# Side-chain replacements in a minibinder against a bacterial TNT domain-containing protein

This site on a bacterial TNT domain-containing protein poses a mixed chemical problem: a binder must accommodate an exposed strand edge, nonpolar side chains and charges of both signs.

Target sequence: MKLPVGTLVDRYGYPGGTFVSPVGTPYPMRALPPGSNQKPYTIYKVLKPIDNVAASKIMPWFGEIGLGIQYELPKSVKSYIEAEHLEEVKIGNVKN

Starting minibinder, 63 residues: QINRYTVPIPLLEPGKTPEQIIAENRAKLLKVAKEYGLSKVVPKPDEPDIVNFVLMPEGDPDQ

Predicted starting complex, target first:
């Protein structure tokens, strides 16, 4: 599938990864390992269409509901930022 | 159109290497995949401490 211009996605973690979700996906629907919400939370906006994206459904796991949507990008978030396909909209930082 | 499932698995477990964690969880998830009518389980690193296992149908062009 293709992510069109203006799509908003988010991620708990660092831009070296290849997985993002639709912005605002409730945390229990992500079924991430405990403590994942201590990682940076960042929102990205699609500036140029991203091709060959694979969508998946998150399996119920870790006692969480899951069932959120996850997009696998062909390259890292960082690569798409450098290519101007993605732009950071909001950077979530861990407060000291 | 969504015919894949993803399971995020932590890679940090005392007494095990990341390779052991991947192999053990892949074996468990292959059994789970069959229950969902899926046949492939592919580990995809995402964070230094998380691997995403993608459960896929036969013939999925993940390549």
């Amino acid at each position: 599938m293709k992510l069109p211009v203006g799509t908003l996605v988010d991620r708990y973690g660092y831009p070296g990864g290849t997985f993002v979700s639709p912005v605002g996906t409730p945390y229990p629907m992500r079924a991430l390992p405990p403590g994942s919400n201590q990682k940076p939370y960042t929102i990205y906006k699609v500036l140029k269409p991203i091709d060959n994206v694979a969508a998946s459904k998150i399996m119920p796991w870790f006692g969480e509901i899951g069932l959120g949507i996850q997009y696998e990008l062909p390259k890292s978030v960082k690569s798409y930022i450098e290519a101007e396909h993605l732009e950071e909209v909001k950077i979530g930082n861990v407060k000291n | 159109q969504i015919n894949r499932y993803t399971v995020p698995i932590p890679l940090l477990e005392p007494g095990k290497t990341p390779e052991q964690i991947i192999a053990e969880n892949r074996a468990k998830l292959l059994k789970v995949a069959k229950e969902y009518g899926l046949s492939k389980v592919v580990p995809k690193p995402d964070e230094p401490d998380i691997v995403n296992f993608v459960l896929m149908p036969e013939g999925d062009p993940d390549q």

All structures are modeled, so every effect on binding is a prediction rather than a measurement. Each variant is made from, and compared with, the best design so far; headings give binder positions.

## D to S at position 49

Binder loop residue D49 forms a salt bridge with target K39. Serine is expected to leave affinity about unchanged and is not kept. It only grazes K39, suggesting that this bridge is dispensable.

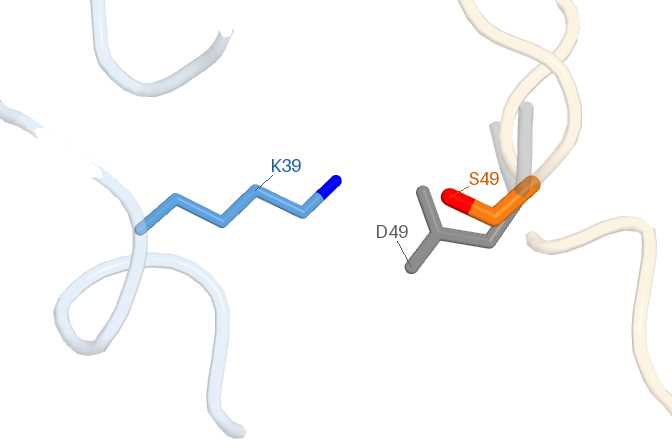
D to S at position 49 beside target K39, with the old side chain gray, the new one orange and target residues blue. Only one of the repeated predictions is pictured each time, with dashes for its possible hydrogen bonds; the text follows the consensus of the predictions, so the two can differ.

## T to N at position 6, E to L at position 47

In the binder's first strand, T6 hydrogen-bonds to target S56 and pairs its backbone with target K57 and M59. Second-strand E47 forms salt bridges with target R11 and K39 and bonds to the target Y14 backbone. The variant is inferior by the score. Its placement is uncertain, although leucine cannot supply those salt bridges.

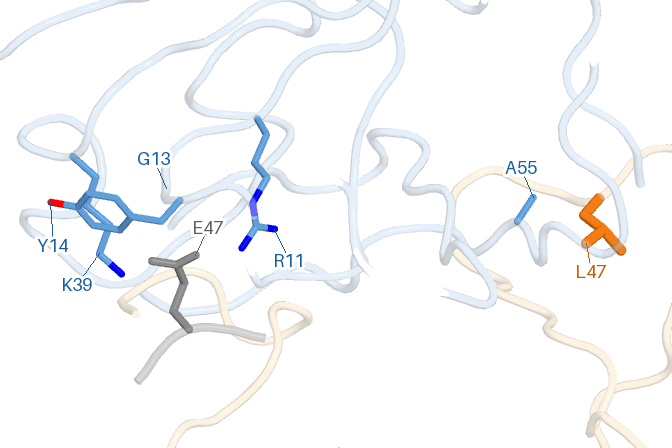
E to L at position 47, overlaid on the earlier pose near target R11, Y14 and K39.

## T to N at position 6

Here only T6, the partner of target S56, changes. The replacement is expected to reduce affinity greatly, and no reliable pose emerges. Asparagine favors strands less than threonine does, which may matter in this sequence context.

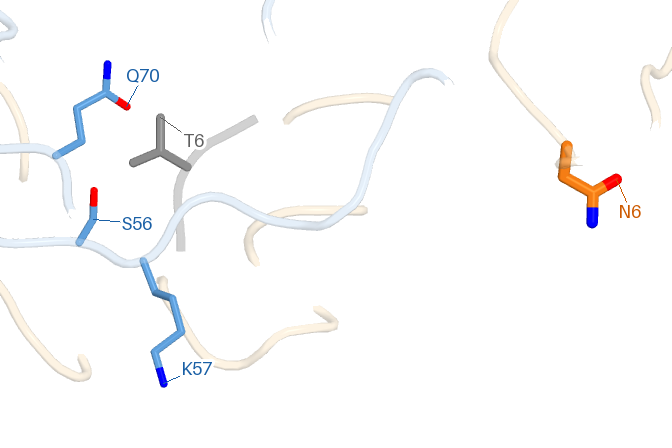
T to N at position 6, overlaid on the earlier pose near target S56, K57 and Q70.

## K to D at position 44, E to W at position 47

Second-strand K44 lies against target F19 and pairs with target E72, while binder E47 bridges target R11 and K39. By the score, this variant is far inferior. Its pose is unresolved; lost charge pairs and repulsion from E72 are plausible causes.

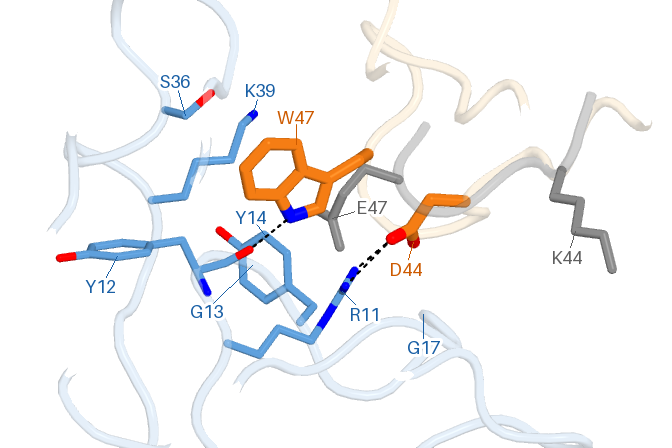
K to D at position 44 and E to W at position 47, with target R11, Y14 and K39.

## R to F at position 4, Y to F at position 36, D to I at position 46

The binder's first-strand R4 pairs with target E72, and its helical Y36 touches target M59. Second-strand D46 engages target R11 and the backbone of target T18 and F19. Together the replacements are expected to reduce affinity sharply. No dependable pose shows why, though two charged partners are removed.

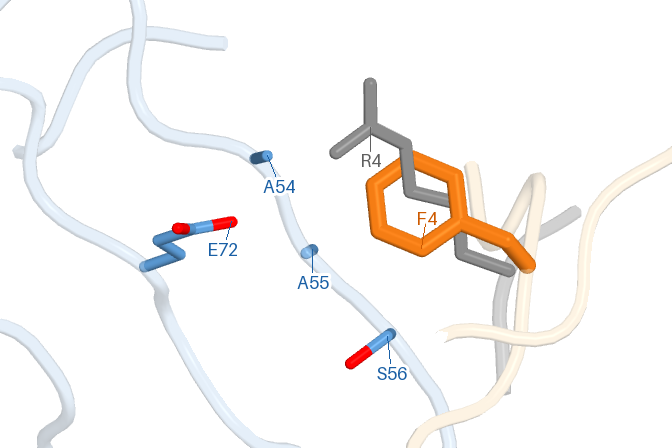
R to F at position 4, with target S56 and E72.

## I to L at position 9

First-strand I9 rests against target W61. Leucine is expected to enhance affinity and is carried forward. It reaches both W61 and target F62, while binder P8 loses contact with target P33. Shifting the side-chain branch may improve the fit against the aromatic pair.

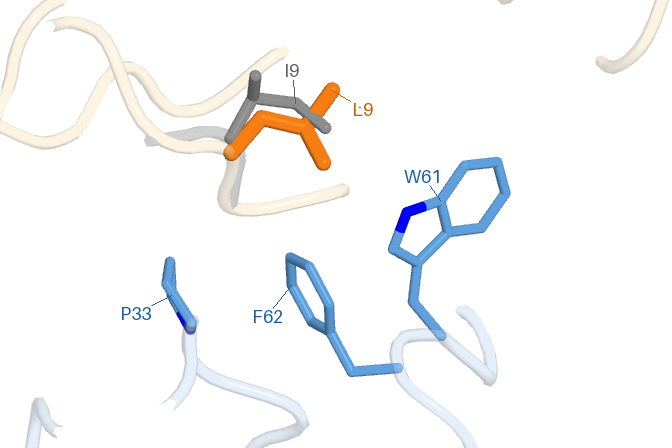
I to L at position 9, with target P33, W61 and F62.

## Y to W at position 5, L to Y at position 55, Q to E at position 63

Binder strand residues Y5 and L55 both touch target M59, and Y5 also meets target K57. Terminal Q63 bonds to the backbone of target N52. The combination is inferior by the score. Binder W5 adds target I58, P60 and L67, and binder Y55 retains M59, but E63 has no lasting partner. Binder V32 and Y36 lose M59, so the larger rings may crowd out the helix.

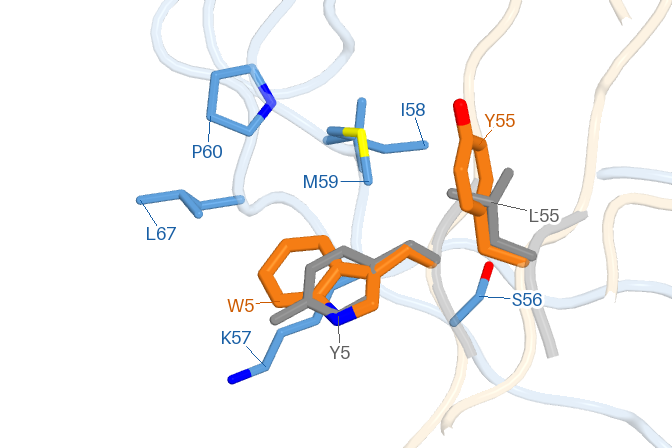
Y to W at position 5 and L to Y at position 55, with target K57, M59 and P60.

## R to G at position 4, L to K at position 9, I to K at position 50

Binder R4 contacts target S56, K57 and E72; binder L9 covers target W61 and F62; third-strand I50 meets target P33. The result is far inferior by the score and cannot be placed reliably. Charges on nonpolar surfaces and a more flexible strand could both contribute.

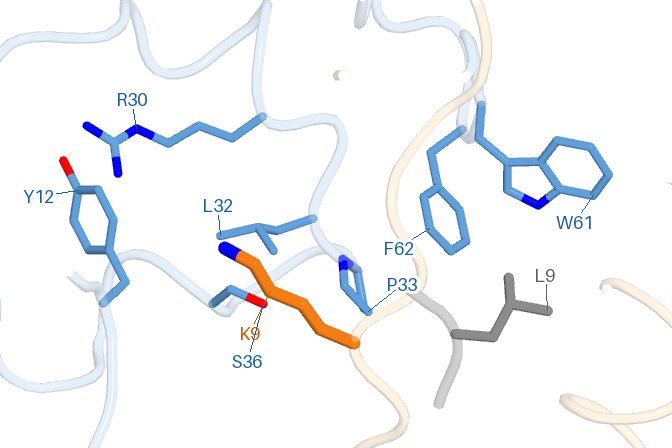
L to K at position 9, overlaid on the earlier pose near target P33, W61 and F62.

## T to R at position 6, L to V at position 9

Binder T6 bonds to target S56, and binder L9 spans target W61 and F62. These replacements are expected to reduce affinity substantially. R6 preserves the backbone pairing and reaches target F19 and Q70, but V9 scarcely meets W61. Valine may be too short, although its effect is not isolated.

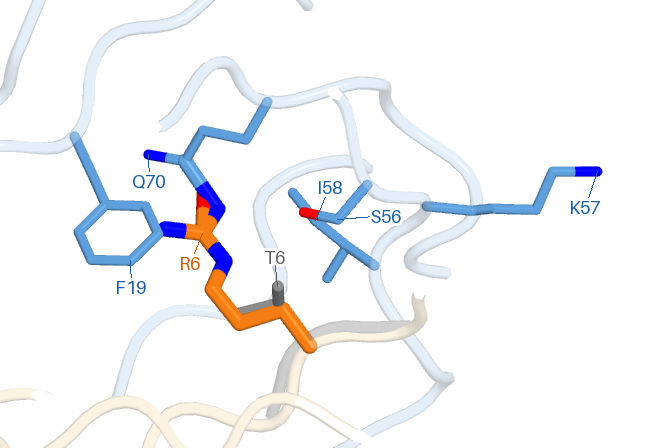
T to R at position 6, with target F19, S56 and Q70.

## R to K at position 4, Y to H at position 5, N to E at position 52

Binder R4 and Y5 line the target strand around K57, while third-strand N52 touches target F19. The score rates this variant far inferior. Without a trustworthy pose, contacts cannot explain the loss.

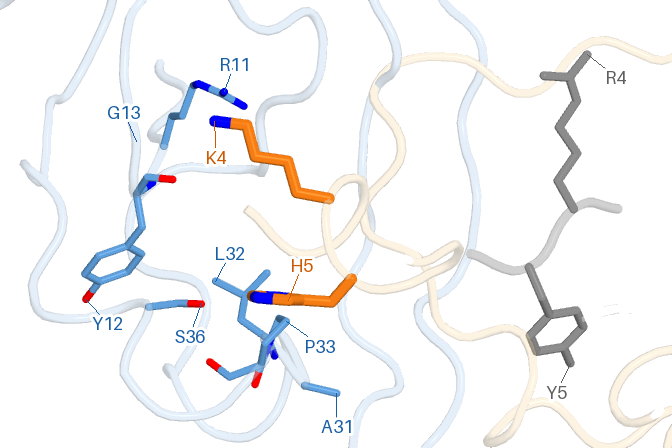
R to K at position 4 and Y to H at position 5, overlaid on the earlier pose with target R11, L32 and P33.

## D to V at position 46, E to V at position 47

Both binder acids form salt bridges with target R11 and hydrogen-bond to target backbone. Two valines are expected to reduce affinity severely. The pose is uncertain, but removing both carboxylates probably leaves this polar patch unsatisfied.

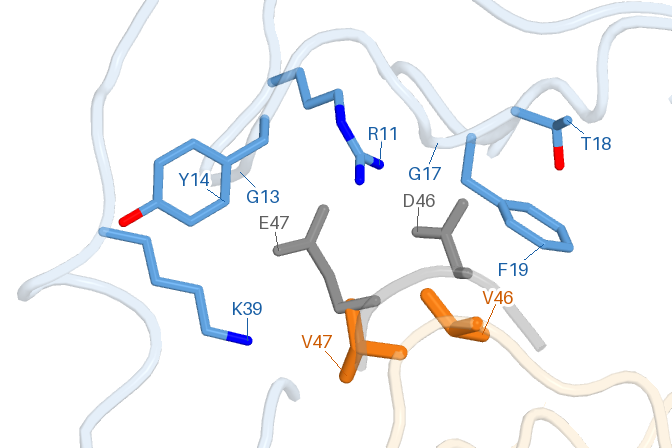
D to V at position 46 and E to V at position 47, with target R11, T18 and K39.

## T to N at position 6, with L9 present

Binder T6 still bonds to target S56, K57 and M59. Asparagine is far inferior by the score in this background too. No reliable pose emerges, and binder L9 apparently does not compensate.

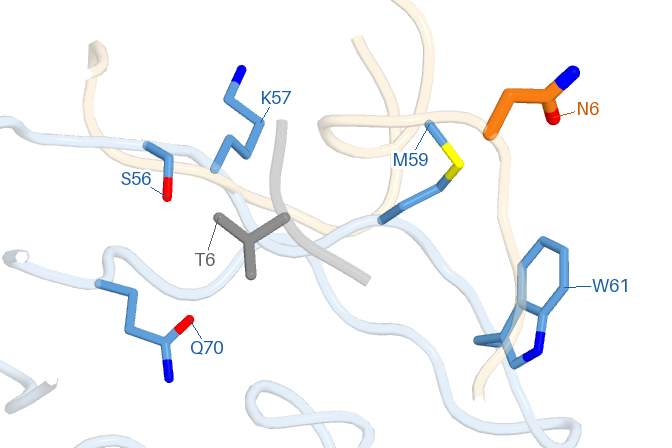
T to N at position 6, overlaid on the earlier pose near target S56, M59 and Q70.

## P to A at position 8, L to I at position 9

First-strand P8 touches target L32, and binder L9 meets target W61 and F62. The pair is expected to enhance affinity, and both replacements are kept. A8 now meets target P33, I9 touches only W61, and binder T6 switches a hydrogen bond from target S56 to Q70. Since position 9 reverts, alanine is the sole difference from the start and accounts for the gain over it, perhaps by relieving proline's constraint on the strand.

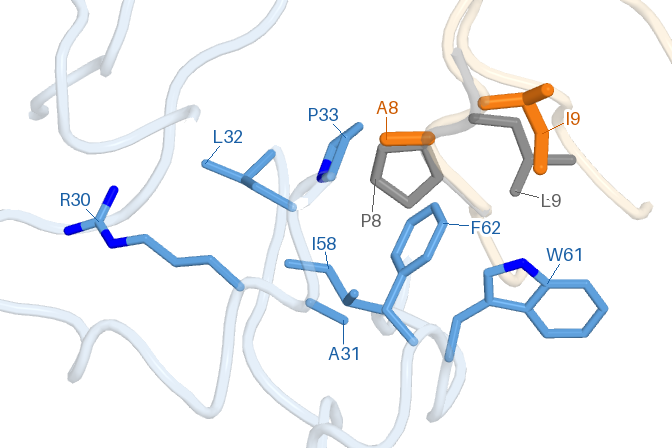
P to A at position 8 and L to I at position 9, with target L32, P33, W61 and F62.

## T to R at position 6, K to R at position 28, G to S at position 59

Binder T6 contacts target S56 and Q70, helical K28 touches target W61, and binder loop residue G59 has no steady partner. The variant is comparable by the score and is not kept. R6 retains the backbone pairing and Q70 bond, adding target I58 and the target R30 backbone. Binder R28 keeps W61, and S59 stays free. Arginine thus seems tolerated at position 6 here, though the added contacts bring no net benefit.

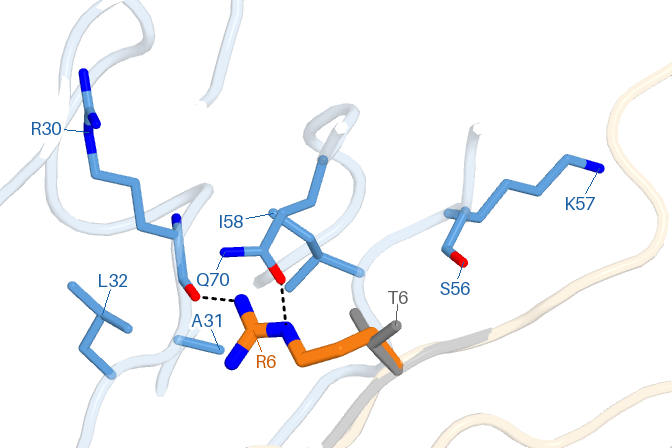
T to R at position 6, with target R30, I58 and Q70.

## T to N at position 6, L to I at position 29, N to Q at position 52

Binder T6 bonds to target Q70, helical L29 rests on target W61, and binder N52 meets target F19. This variant is superior by the score, and all three replacements are kept. N6 bonds to both target S56 and Q70 with backbone pairing intact, while I29 and Q52 retain their partners. Binder V32 gains W61 and binder V54 gains F19, though binder I2 loses target K57 and binder L55 loses target M59. Asparagine's earlier penalty may be relieved by A8 or the accompanying replacements; no single change can be credited.

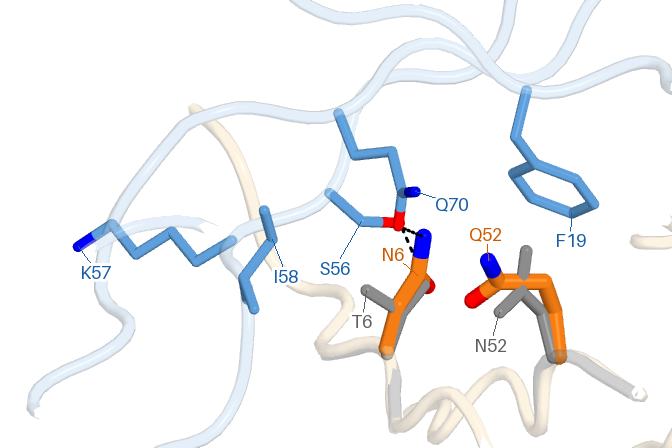
T to N at position 6 and N to Q at position 52, with target F19, S56 and Q70.

## R to F at position 4, Y to K at position 5, D to E at position 46

Binder R4 and Y5 together contact target S56, K57 and M59, while binder D46 engages target R11, T18 and F19. The changes are expected to reduce affinity greatly. Placement is unreliable, leaving open whether the altered strand or the longer acid is responsible.

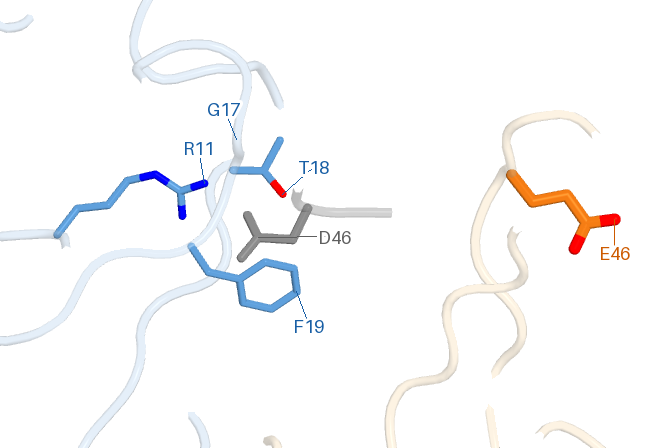
D to E at position 46, overlaid on the earlier pose near target R11, T18 and F19.

## I to R at position 2

In the binder's opening loop, I2 nestles against target A55, S56 and I69. Arginine is far inferior by the score. It makes no persistent contact, and binder V54 loses target F19. This small, largely nonpolar patch probably suits a long charged side chain poorly.

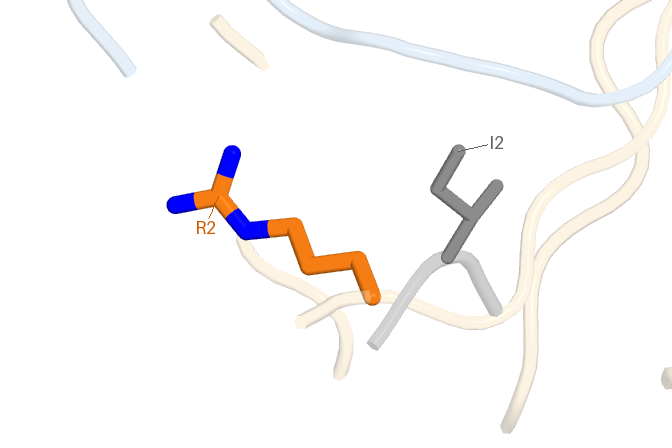
I to R at position 2, with the old binder overlaid on the new pose and no target residue close enough to draw.

## The design with N6, A8, I29 and Q52

The best design overall carries T to N at position 6, P to A at position 8, L to I at position 29 and N to Q at position 52. It is far superior to the start by the score, with a confidently predicted interface.

Final sequence: QINRYNVAIPLLEPGKTPEQIIAENRAKILKVAKEYGLSKVVPKPDEPDIVQFVLMPEGDPDQ

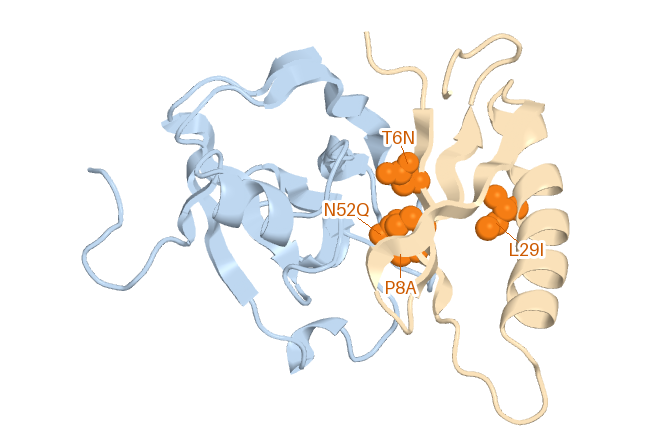
The final complex, with the target pale blue, the binder pale orange and side chains that differ from the start as orange spheres.

The predictions favor a binder strand whose positions 4 and 6 pair with the backbone of target K57 and M59, flanked by a nonpolar residue at position 2 and alanine rather than proline at 8. Position 6 takes a hydrogen-bonding side chain whose best identity depends on context. Isoleucine or leucine at 9, with nonpolar residues at 7, 29 and 32, covers target W61. The favored designs also keep acids at 46 and 47 facing the target's R11 and K39 patch, and lysine at 44 facing target E72, although these are varied only in combinations.

The predictions disfavor arginine at position 2 and combinations that remove those acids, put charges on nonpolar patches or enlarge the side chains around target M59. Additional contacts at one position do not by themselves imply higher predicted affinity.